# An antibody Fv against the copper chaperone PCu(A)C

A lone tyrosine stood out in this site on the bacterial copper chaperone PCu(A)C. It lay on a strand, in a surface that also offered arginine, histidine and methionine side chains and several proline-rich loops. All structures and binding outcomes described here were computed predictions, and none was measured.

Target sequence: MKTGLLIPAIAMLAACQQPATLSVDKAWVRLSPVADAPASAYFTLKGGAKDETLTRVEAPEAARAEMHERVSKAGIESMADLKLVALRAGDQVVFAPGGKHVMLFGLQPSAQPGKTTPLVFTFASGQKITVSAKVVPPGGTAPSD

Starting Fv: VH: QVQLVQSGAEVKKPGSSVKVSCKASGGPIRNFVISWVRQAPGQGLEWMGWIYPKYDATNYAQKFQGRVIITADESSNTAYMELNSLKSEDTAVYYCAKFKVIYEPPFGDGFVAFSDIWGQGTMVTVSS VL: DIVLTQTPLSLPVSLGDQASISCRSSQSLLDSNGYTFLHWYLQKPGQSPKLLIYKTSNRASGVPDRFSGSGSGTDFTLKISRVEAEDLGVYFCSQVDEGFRETFGAGTKLELK

The predicted pose of the binder on its target:
């Protein structure tokens, strides 16, 4: 009788990976090339153990922040306000140039390239996350780690 | 009202460097995005890089990365483009230009930029 | 990288003709507001390029209304309703992205037959 195939316990242990942690990664702010026009903020939302809904993004050094998204339908691009952003457990939502972004109105002059500015994320669960976003000049790209 | 006046033509040997100047008038250069573009004889336009002196920010086209240095001197209101390790293929007219940048509310993280003012060009000839 | 392809590369005309120049982008040029970032320059012999049309259809200051631009997405056209001698030269389309990186078409030479 041939010995049965032993499936290693390692394969079954892979299903017990650490649960994801709700986080906001790679936050950065690009200054506007035009006086009095809004700066823009970008980041990656990473889902934790539970489904979440992002309800608000704030920048304490800005007068106002608004979430927006470029939407492409049949080759036609448009802009939509984002009131809520759904974030499934373990998933990611990317805010990047040309897609989802946060417009920062009235950003204080102290927010300069080479420095950081805080961003505050409020979720429907009542959780808040604060991160330091790297500031880049107009024409800058996502900062490297 | 804004004008860009460039330095005169240059003849260079292979392996040397050239530094072209671009003097601005009609406004402080610190507030301008200054772009550098070249044109080989009988050829099209090729973007090289830009400087935004207000933020001490530069960006270079990948083709020129490591060979080009773009700088500005706010006290003389002048931008400079230096191209190193010259080859015969670098024979071209070199232009500086000022971007005009437009943001039209209410939406989006986008803006529109284009070269609205050009310098007269500087011929650089690289020959042995 | 965005590639702009112009056609034709040479356009022989007689004075008074209508002329049409095409520029095709390898990617859509629509921004988040639905604006299109395609521009046109004219370079006359021995001169630097000069802005002709910005944002697809807006004439620069001093540009006659015989010049018109149109298009969206990937396909753009510059038209000259009645060619005059001062219109001869090389026409370039261009775009500038959010990083201020600029690309140009290869150019279209408008010349007399």
């Amino acid at each position: 009788m041939k010995t049965g195939l032993l499936i290693p316990a390692i394969a079954m242990l892979a299903a017990c990976q650490q649960p994801a942690t709700l986080s906001v990664d790679k936050a950065w702010v690009r200054l506007s090339p035009v006086a009095d026009a809004p700066a823009s903020a970008y980041f990656t939302l990473k889902g934790g153990a539970k489904d979440e809904t992002l309800t608000r993004v704030e920048a304490p050094e800005a007068a106002r922040a608004e979430m927006h998204e470029r939407v492409s339908k049949a080759g036609i691009e448009s802009m939509a306000d984002l009131k809520l952003v759904a974030l499934r457990a373990g998933d990611q939502v990317v805010f990047a140039p040309g897609g989802k972004h946060v417009m920062l109105f009235g950003l204080q002059p102290s927010a300069q390239p080479g420095k950081t500015t805080p961003l505050v994320f409020t979720f429907a669960s009542g959780q808040k996350i604060t991160v330091s976003a790297k500031v880049v000049p107009p024409g800058g790209t996502a900062p490297s780690d | 009202q804004v004008q860009l006046v460039q330095s005169g033509a240059e003849v260079k040997k292979p392996g040397s460097s050239v530094k072209v100047s671009c003097k601005a008038s009609g406004g402080p250069i610190r507030n301008f995005v200054i772009s550098w573009v070249r044109q080989a004889p009988g050829q099209g336009l090729e973007w090289m890089g830009w400087i935004y002196p207000k933020y001490d920010a530069t960006n270079y086209a990948q083709k020129f990365q490591g060979r080009v240095i773009i700088t500005a001197d706010e006290s003389s209101n002048t931008a400079y483009m230096e191209l190193n390790s010259l080859k015969s293929e670098d024979t071209a007219v070199y232009y500086c230009a000022k971007f005009k940048v437009i943001y039209e509310p209410p939406f989006g993280d986008g803006f529109v930029a284009f070269s609205d003012i050009w310098g007269q060009g500087t011929m650089v000839t690289v020959s042995s | 990288d965005i590639v702009l392809t112009q056609t034709p590369l040479s356009l022989p005309v007689s004075l008074g003709d209508q002329a049409s120049i095409s520029c095709r982008s390898s990617q859509s040029l629509l921004d988040s507001n639905g604006y299109t970032f395609l521009h046109w320059y004219l370079q006359k012999p021995g001169q630097s390029p000069k802005l002709l049309i910005y944002k697809t259809s807006n004439r620069a200051s001093g540009v006659p209304d015989r010049f018109s631009g149109s298009g969206s997405g990937t396909d753009f056209t510059l038209k000259i309703s009645r060619v005059e001698a001062e219109d001869l030269g090389v026409y370039f389309c261009s775009q500038v992205d959010e990083g201020f990186r600029e690309t140009f078409g290869a150019g279209t030479k408008l010349e007399l037959k």

Numbering is sequential along each chain. Binder residues are marked VH or VL, and all others belong to the target. Each variant was made from the current lead and compared with it.

## CDR-H3 and CDR-H2 at the proline-rich loops

The VH F111A variant was predicted to bind less strongly than the starting design. In CDR-H3, VH Phe111 rested against Pro33, and alanine still reached that residue. An aromatic ring can cover much more of a proline than a methyl group can, so the loss probably came from burying less surface.

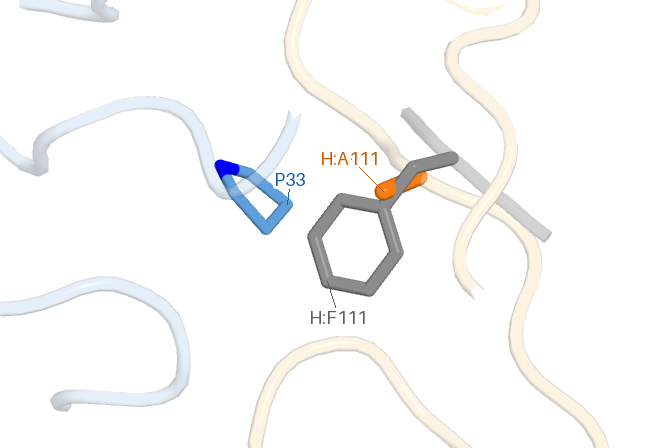
VH F111A beside Pro33, with the old side chain in gray, the new one in orange and the target in blue. Only one of the repeated predictions is pictured each time, with dashes for its possible hydrogen bonds; a bond that most other predictions lack is treated as absent in the text.

For VH Y55F, predicted affinity was on a par with the start, and the swap was not kept. Either ring at this CDR-H2 position lay against Leu31, Pro113, Pro137 and Pro138. The hydroxyl appeared to add little on so nonpolar a patch.

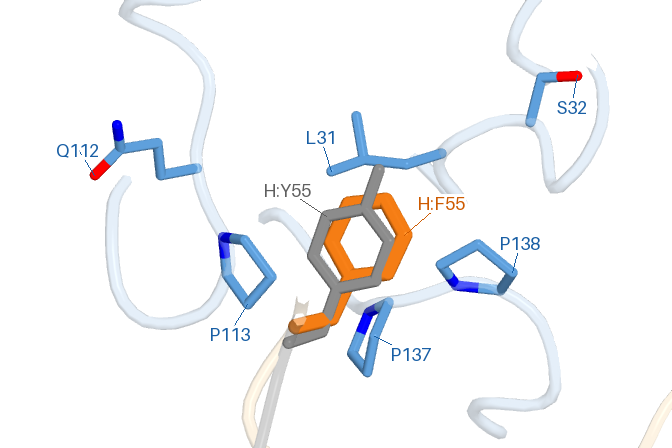
VH Y55F with target Leu31, Pro113, Pro137 and Pro138.

## CDR-L3 and the strands facing CDR-H3

VL R101L brought no real change in modelled binding and was set aside. Neither arginine nor leucine at this CDR-L3 position made lasting contact with the target, which may be why the charge was dispensable.

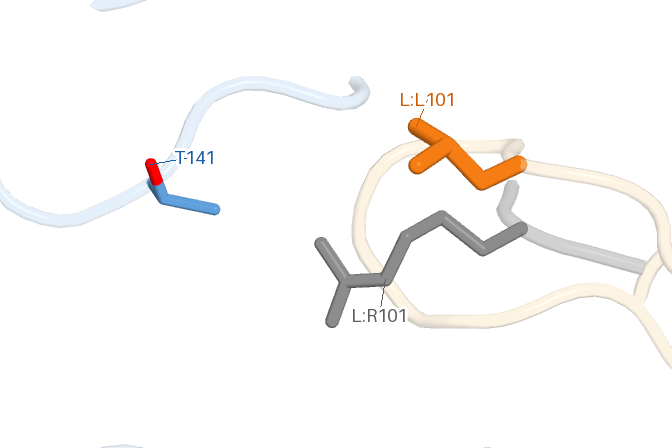
VL R101L shown with target Thr141.

Combining VH Y52L, G108K and D109K with VL F100T was expected to make binding far weaker. In the current lead, VH Tyr52 met Pro138, VH Gly108 grazed the His101 region, VH Asp109 hydrogen-bonded to Tyr42, and VL Phe100 covered Pro33, Pro138 and Gly139. The variant could not be placed reliably, so its contacts were unknown. Losing aromatic rings or bringing lysines near Arg70 could each have hurt, but no swap could be singled out.

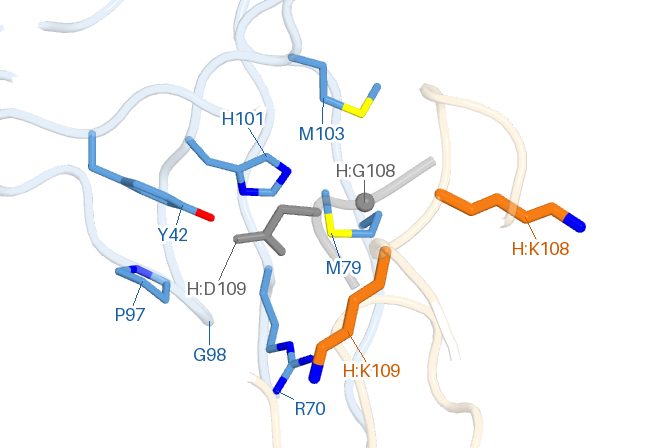
VH D109K and G108K, laid onto the earlier design's pose, with target Tyr42, Arg70, Met79, His101 and Met103.

The VH G108T variant was predicted to bind about as strongly as the current lead and was not adopted. Where glycine had only brushed the surface, threonine hydrogen-bonded to His101 and leaned on Met103, and VH Phe107 gained contact with Glu77 and Ser78. However, the backbone hydrogen bond from VH Asp109 to His101 disappeared, so gains and losses may have cancelled.

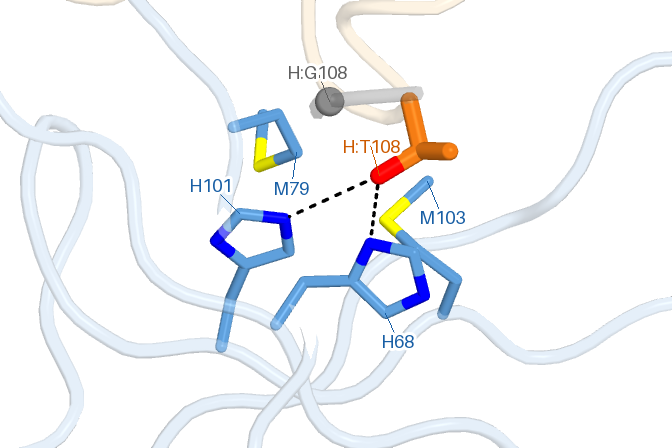
VH G108T among target His68, Met79, His101 and Met103.

VH G110Q gave a gain in predicted affinity and became the current lead. Neither glycine nor glutamine held a steady target contact in this comparison, and the only addition was VH Phe107 settling against Glu77. Replacing a flexible glycine may have steadied CDR-H3, though the contacts alone did not establish the cause.

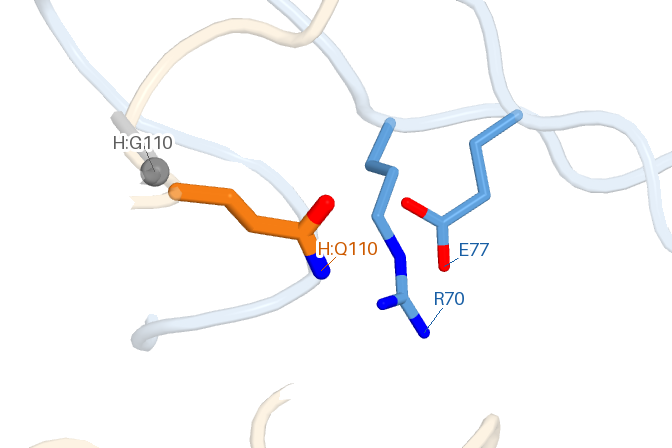
VH G110Q shown with target Arg70 and Glu77.

VH D109W made a worse binder in the prediction. Aspartate had hydrogen-bonded to Tyr42 and nestled against it and His101, whereas tryptophan lay against Pro38 and Met103. A small carboxylate is a good partner for a tyrosine hydroxyl, and the new nonpolar contact apparently could not replace that fit.

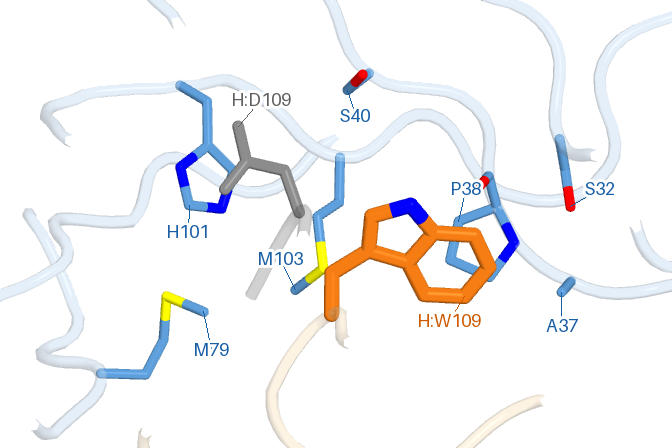
VH D109W with target Pro38, Ser40, His101 and Met103.

## The VL loops at Gly139, Arg70 and Arg30

VL G99N was expected to strengthen binding, and it joined VH G110Q in the current lead. Glycine in CDR-L3 had scarcely reached Gly139. Asparagine hydrogen-bonded to the backbone of Gly139 and Gly140 and touched Thr141, while VL Leu30 gained contact with Gly75 and Glu77. Glycines leave their backbone accessible, which probably made this target loop a good match for a short amide side chain.

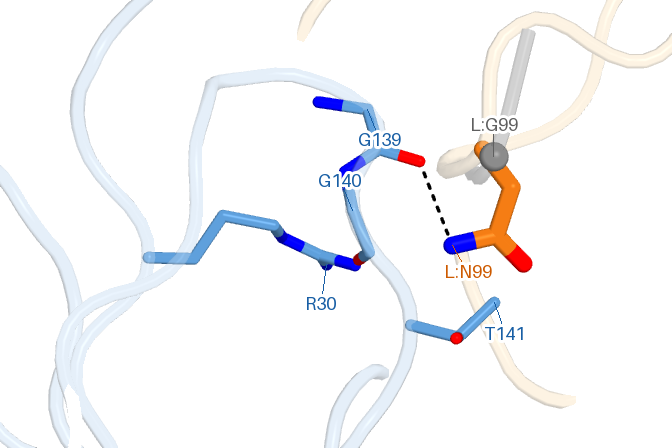
VL G99N with target Arg30, Gly139, Gly140 and Thr141.

The VL Y35I variant was modelled as binding about as well as the current lead, which stayed in place. Tyrosine in CDR-L1 had lain along Arg70, and isoleucine touched both Arg70 and Glu77. VL Asp31 added a backbone hydrogen bond to Arg70 and VH Asp109 gained packing against Tyr42, but VH Phe107 left Ser78 and VL Leu30 left Gly75. It looked like an even trade.

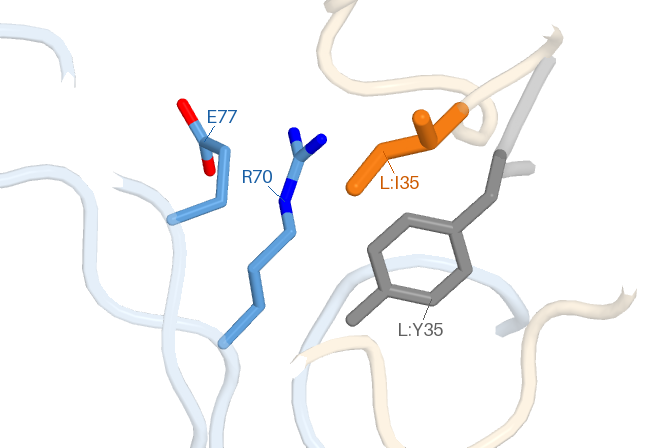
VL Y35I beside target Arg70 and Glu77.

VL E98D left predicted affinity level and was not taken up on its own. The shorter acid kept the salt bridge to Arg30 but no longer reached Pro97, and contacts elsewhere with Gly75, Ser78 and Thr141 lapsed. Either side-chain length seemed adequate for pairing with the arginine.

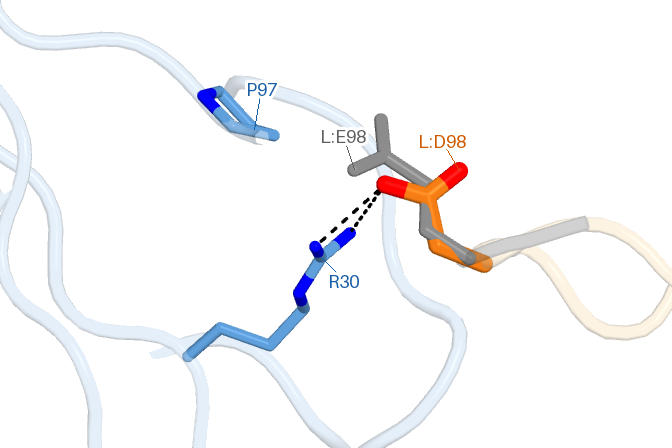
VL E98D beside target Arg30 and Pro97.

## Across the VH and VL surfaces

VH F99Y and V101F together with VL Y35I and E98D made a better predicted binder, and all four swaps entered the current lead. VH residue 99 had no stable target contact before or after. VH Phe101 sat on Pro33, where valine had touched Pro33 and Val34. VL Ile35 again reached Arg70 and Glu77, VL Asp98 kept the Arg30 salt bridge, and VL Asn99 lost touch with Thr141. Since each VL swap had been neutral alone, the gain might have come from the VH swaps or from the combination, and the contacts did not say which.

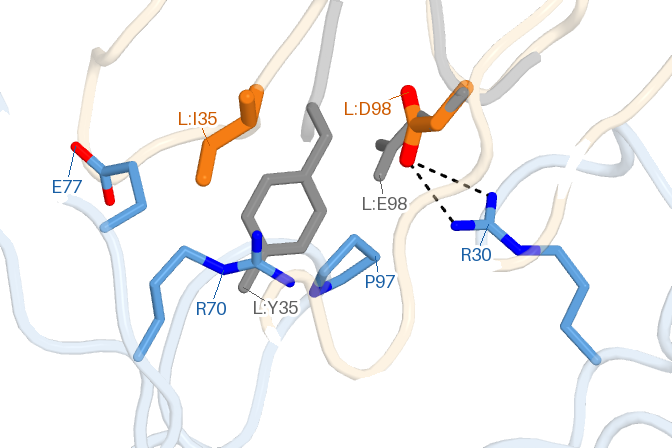
VL E98D and Y35I with target Arg30, Arg70, Glu77 and Pro97.

The set of VH I102Y, Y103F and P105L with VL F100V was expected to weaken binding greatly. VH residue 102 stayed clear of the target, VH Phe103 kept Val34 and Ala37 but lost Pro38, and VL Val100 only skimmed Gly139, giving up Pro33 and Pro138.

The Fv also shifted. VH Leu105 met Glu77, Ser78 and Met79, and VH Phe107 gained contacts that included His68 and His101, while VH Trp50, Tyr55 and Phe111 parted from Gly139, Pro137 and Ser32, respectively. The new contacts apparently did not make up for a looser hold on the proline-rich loops, though no single swap could be blamed.

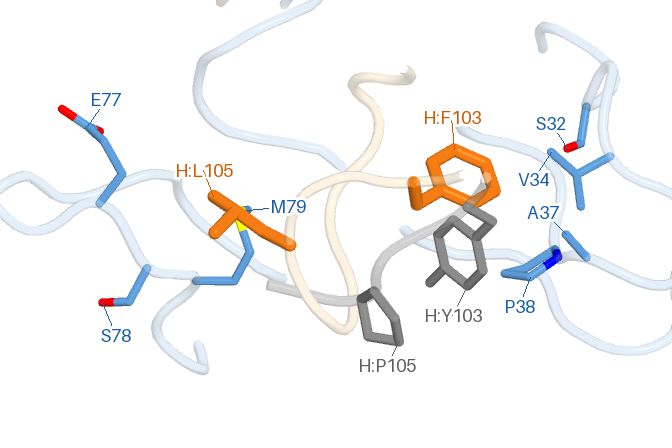
VH Y103F and P105L with target Val34, Ala37, Pro38, Glu77, Ser78 and Met79.

The VL I35Y reversion was predicted to bind about as strongly as the current lead, so isoleucine stayed. The restored tyrosine touched Glu77 but not Arg70. With this exchange neutral in both directions, isoleucine was unlikely to have been essential to the earlier combined gain.

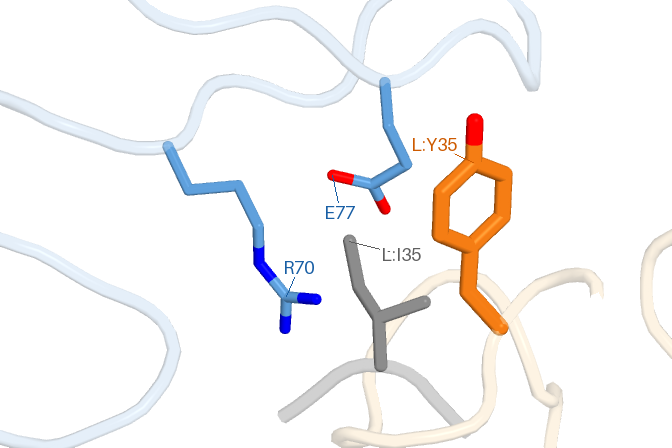
VL I35Y with target Arg70 and Glu77, the old binder laid onto the new pose.

## Around Arg30, Pro33 and Pro138

VH Y52F and A57L with VL S32N and D98G produced a loss of predicted affinity. The new VH side chains kept their respective contacts with Pro138 and Pro137, and VL residue 32 engaged the target in neither form. VL Gly98, however, could not form the salt bridge and made only glancing contact with Arg30 and Gly139. That was the likeliest cause, although the swap was not tested alone.

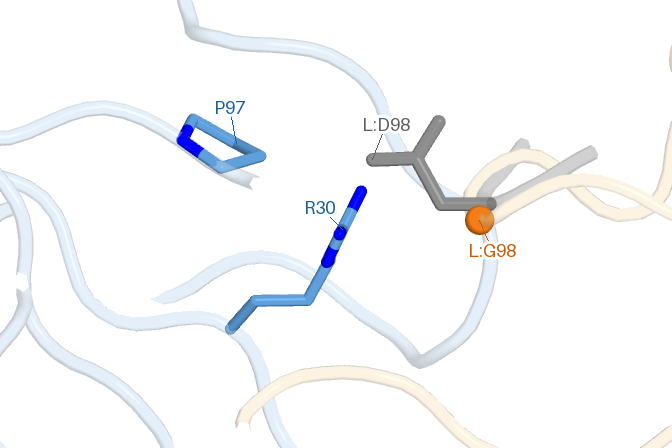
VL D98G with target Arg30 and Pro97.

VL F100N was a worse binder as modelled. Phenylalanine had spanned Pro33, Pro138 and Gly139, linking separate target loops, whereas asparagine lost Pro33 and hardly met the others. This single swap suggested that the spot needed a broad nonpolar face. That reading also fitted the poor predictions for the combinations that put threonine or valine here.

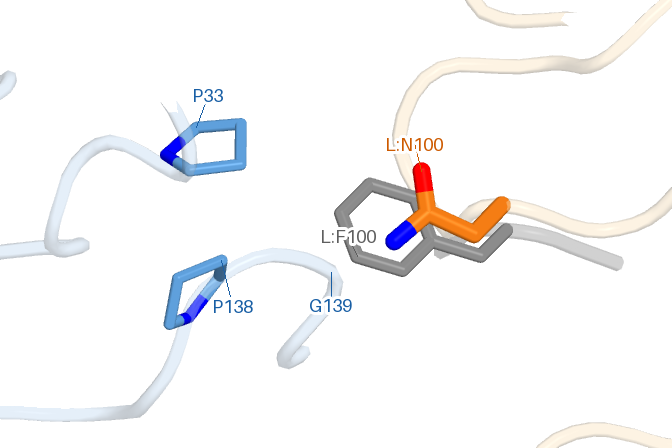
VL F100N with target Pro33, Pro138 and Gly139.

VH F101L was expected to make binding neither stronger nor weaker, and phenylalanine was retained. Leucine rested on Pro33 as the ring had, so an aliphatic side chain appeared sufficient at this position.

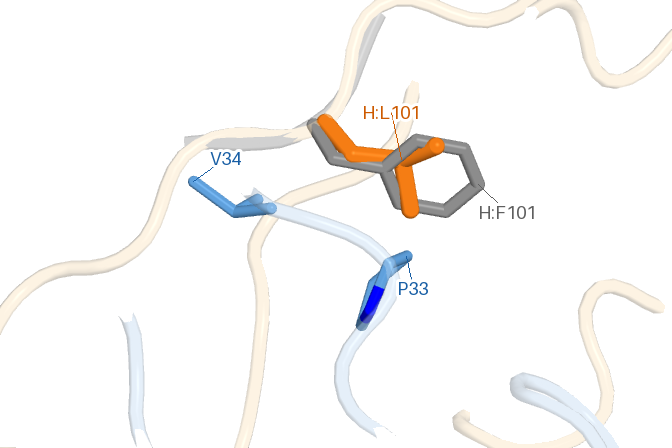
VH F101L beside target Pro33 and Val34.

The variant carrying VH F101L, F111P and S115F with VL D98V was predicted to bind less strongly than the current lead. VH Leu101 stayed on Pro33, and VH residue 115 had no lasting contact either way. VH Pro111 touched only Pro33, where phenylalanine had also covered Ser32, Val34 and Ala37, and VL Val98 gave up the Arg30 salt bridge. Both losses echoed earlier variants and plausibly contributed, but their shares could not be separated.

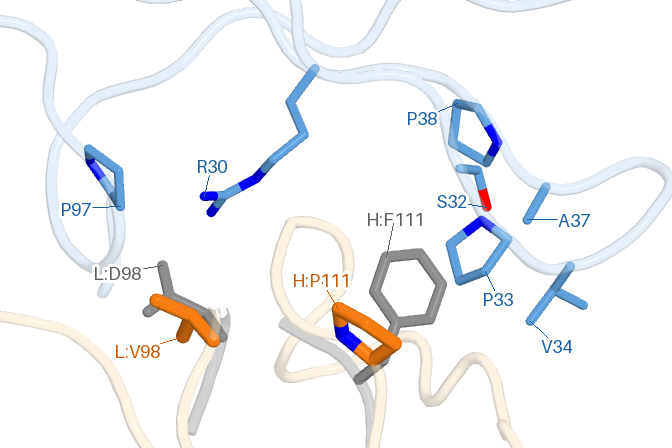
VH F111P and VL D98V with target Arg30, Ser32, Pro33, Val34 and Ala37.

## The whole interface

The best design overall carried VH F99Y, V101F and G110Q with VL Y35I, E98D and G99N. Its predicted binding was far better than that of the start, and its interface was modelled with confidence.

Final Fv: VH: QVQLVQSGAEVKKPGSSVKVSCKASGGPIRNFVISWVRQAPGQGLEWMGWIYPKYDATNYAQKFQGRVIITADESSNTAYMELNSLKSEDTAVYYCAKYKFIYEPPFGDQFVAFSDIWGQGTMVTVSS VL: DIVLTQTPLSLPVSLGDQASISCRSSQSLLDSNGITFLHWYLQKPGQSPKLLIYKTSNRASGVPDRFSGSGSGTDFTLKISRVEAEDLGVYFCSQVDDNFRETFGAGTKLELK

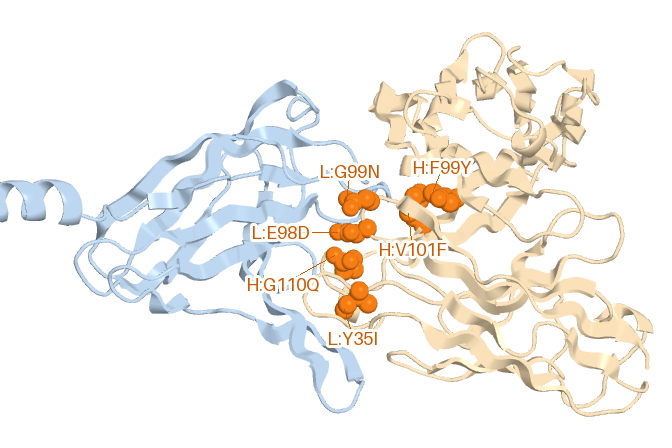
The whole final complex, with the target in pale blue, the binder in pale orange and the side chains that differ from the start as orange spheres.

The predictions favored broad nonpolar side chains over the target's prolines. The clearest cases were VH Phe111 on the Pro33 loop and VL Phe100 between Pro33 and Pro138. VH position 55 accepted tyrosine or phenylalanine, and VH position 101 accepted phenylalanine or leucine. VH Trp50, Tyr52 and Tyr103 also lined these loops, though none was tested alone.

At the polar spots, the predictions favored aspartate at VH 109 facing Tyr42, either acid at VL 98 facing Arg30, and asparagine at VL 99 for the backbone of Gly139 and Gly140. Glutamine was preferred to glycine at VH 110. In the final model it lay against Arg70, which also formed a salt bridge with VH Asp109. VH 108, VL 35 and VL 101 tolerated the single swaps tried.

The changes to avoid, as far as the predictions went, were smaller residues at VH 111 or VL 100, bulk in place of the acid at VH 109 and, on the evidence of combined swaps only, removal of the acid at VL 98. Added contact did not reliably raise predicted affinity, and every variant that improved kept both the aromatic cover on the prolines and the acids facing Tyr42 and Arg30.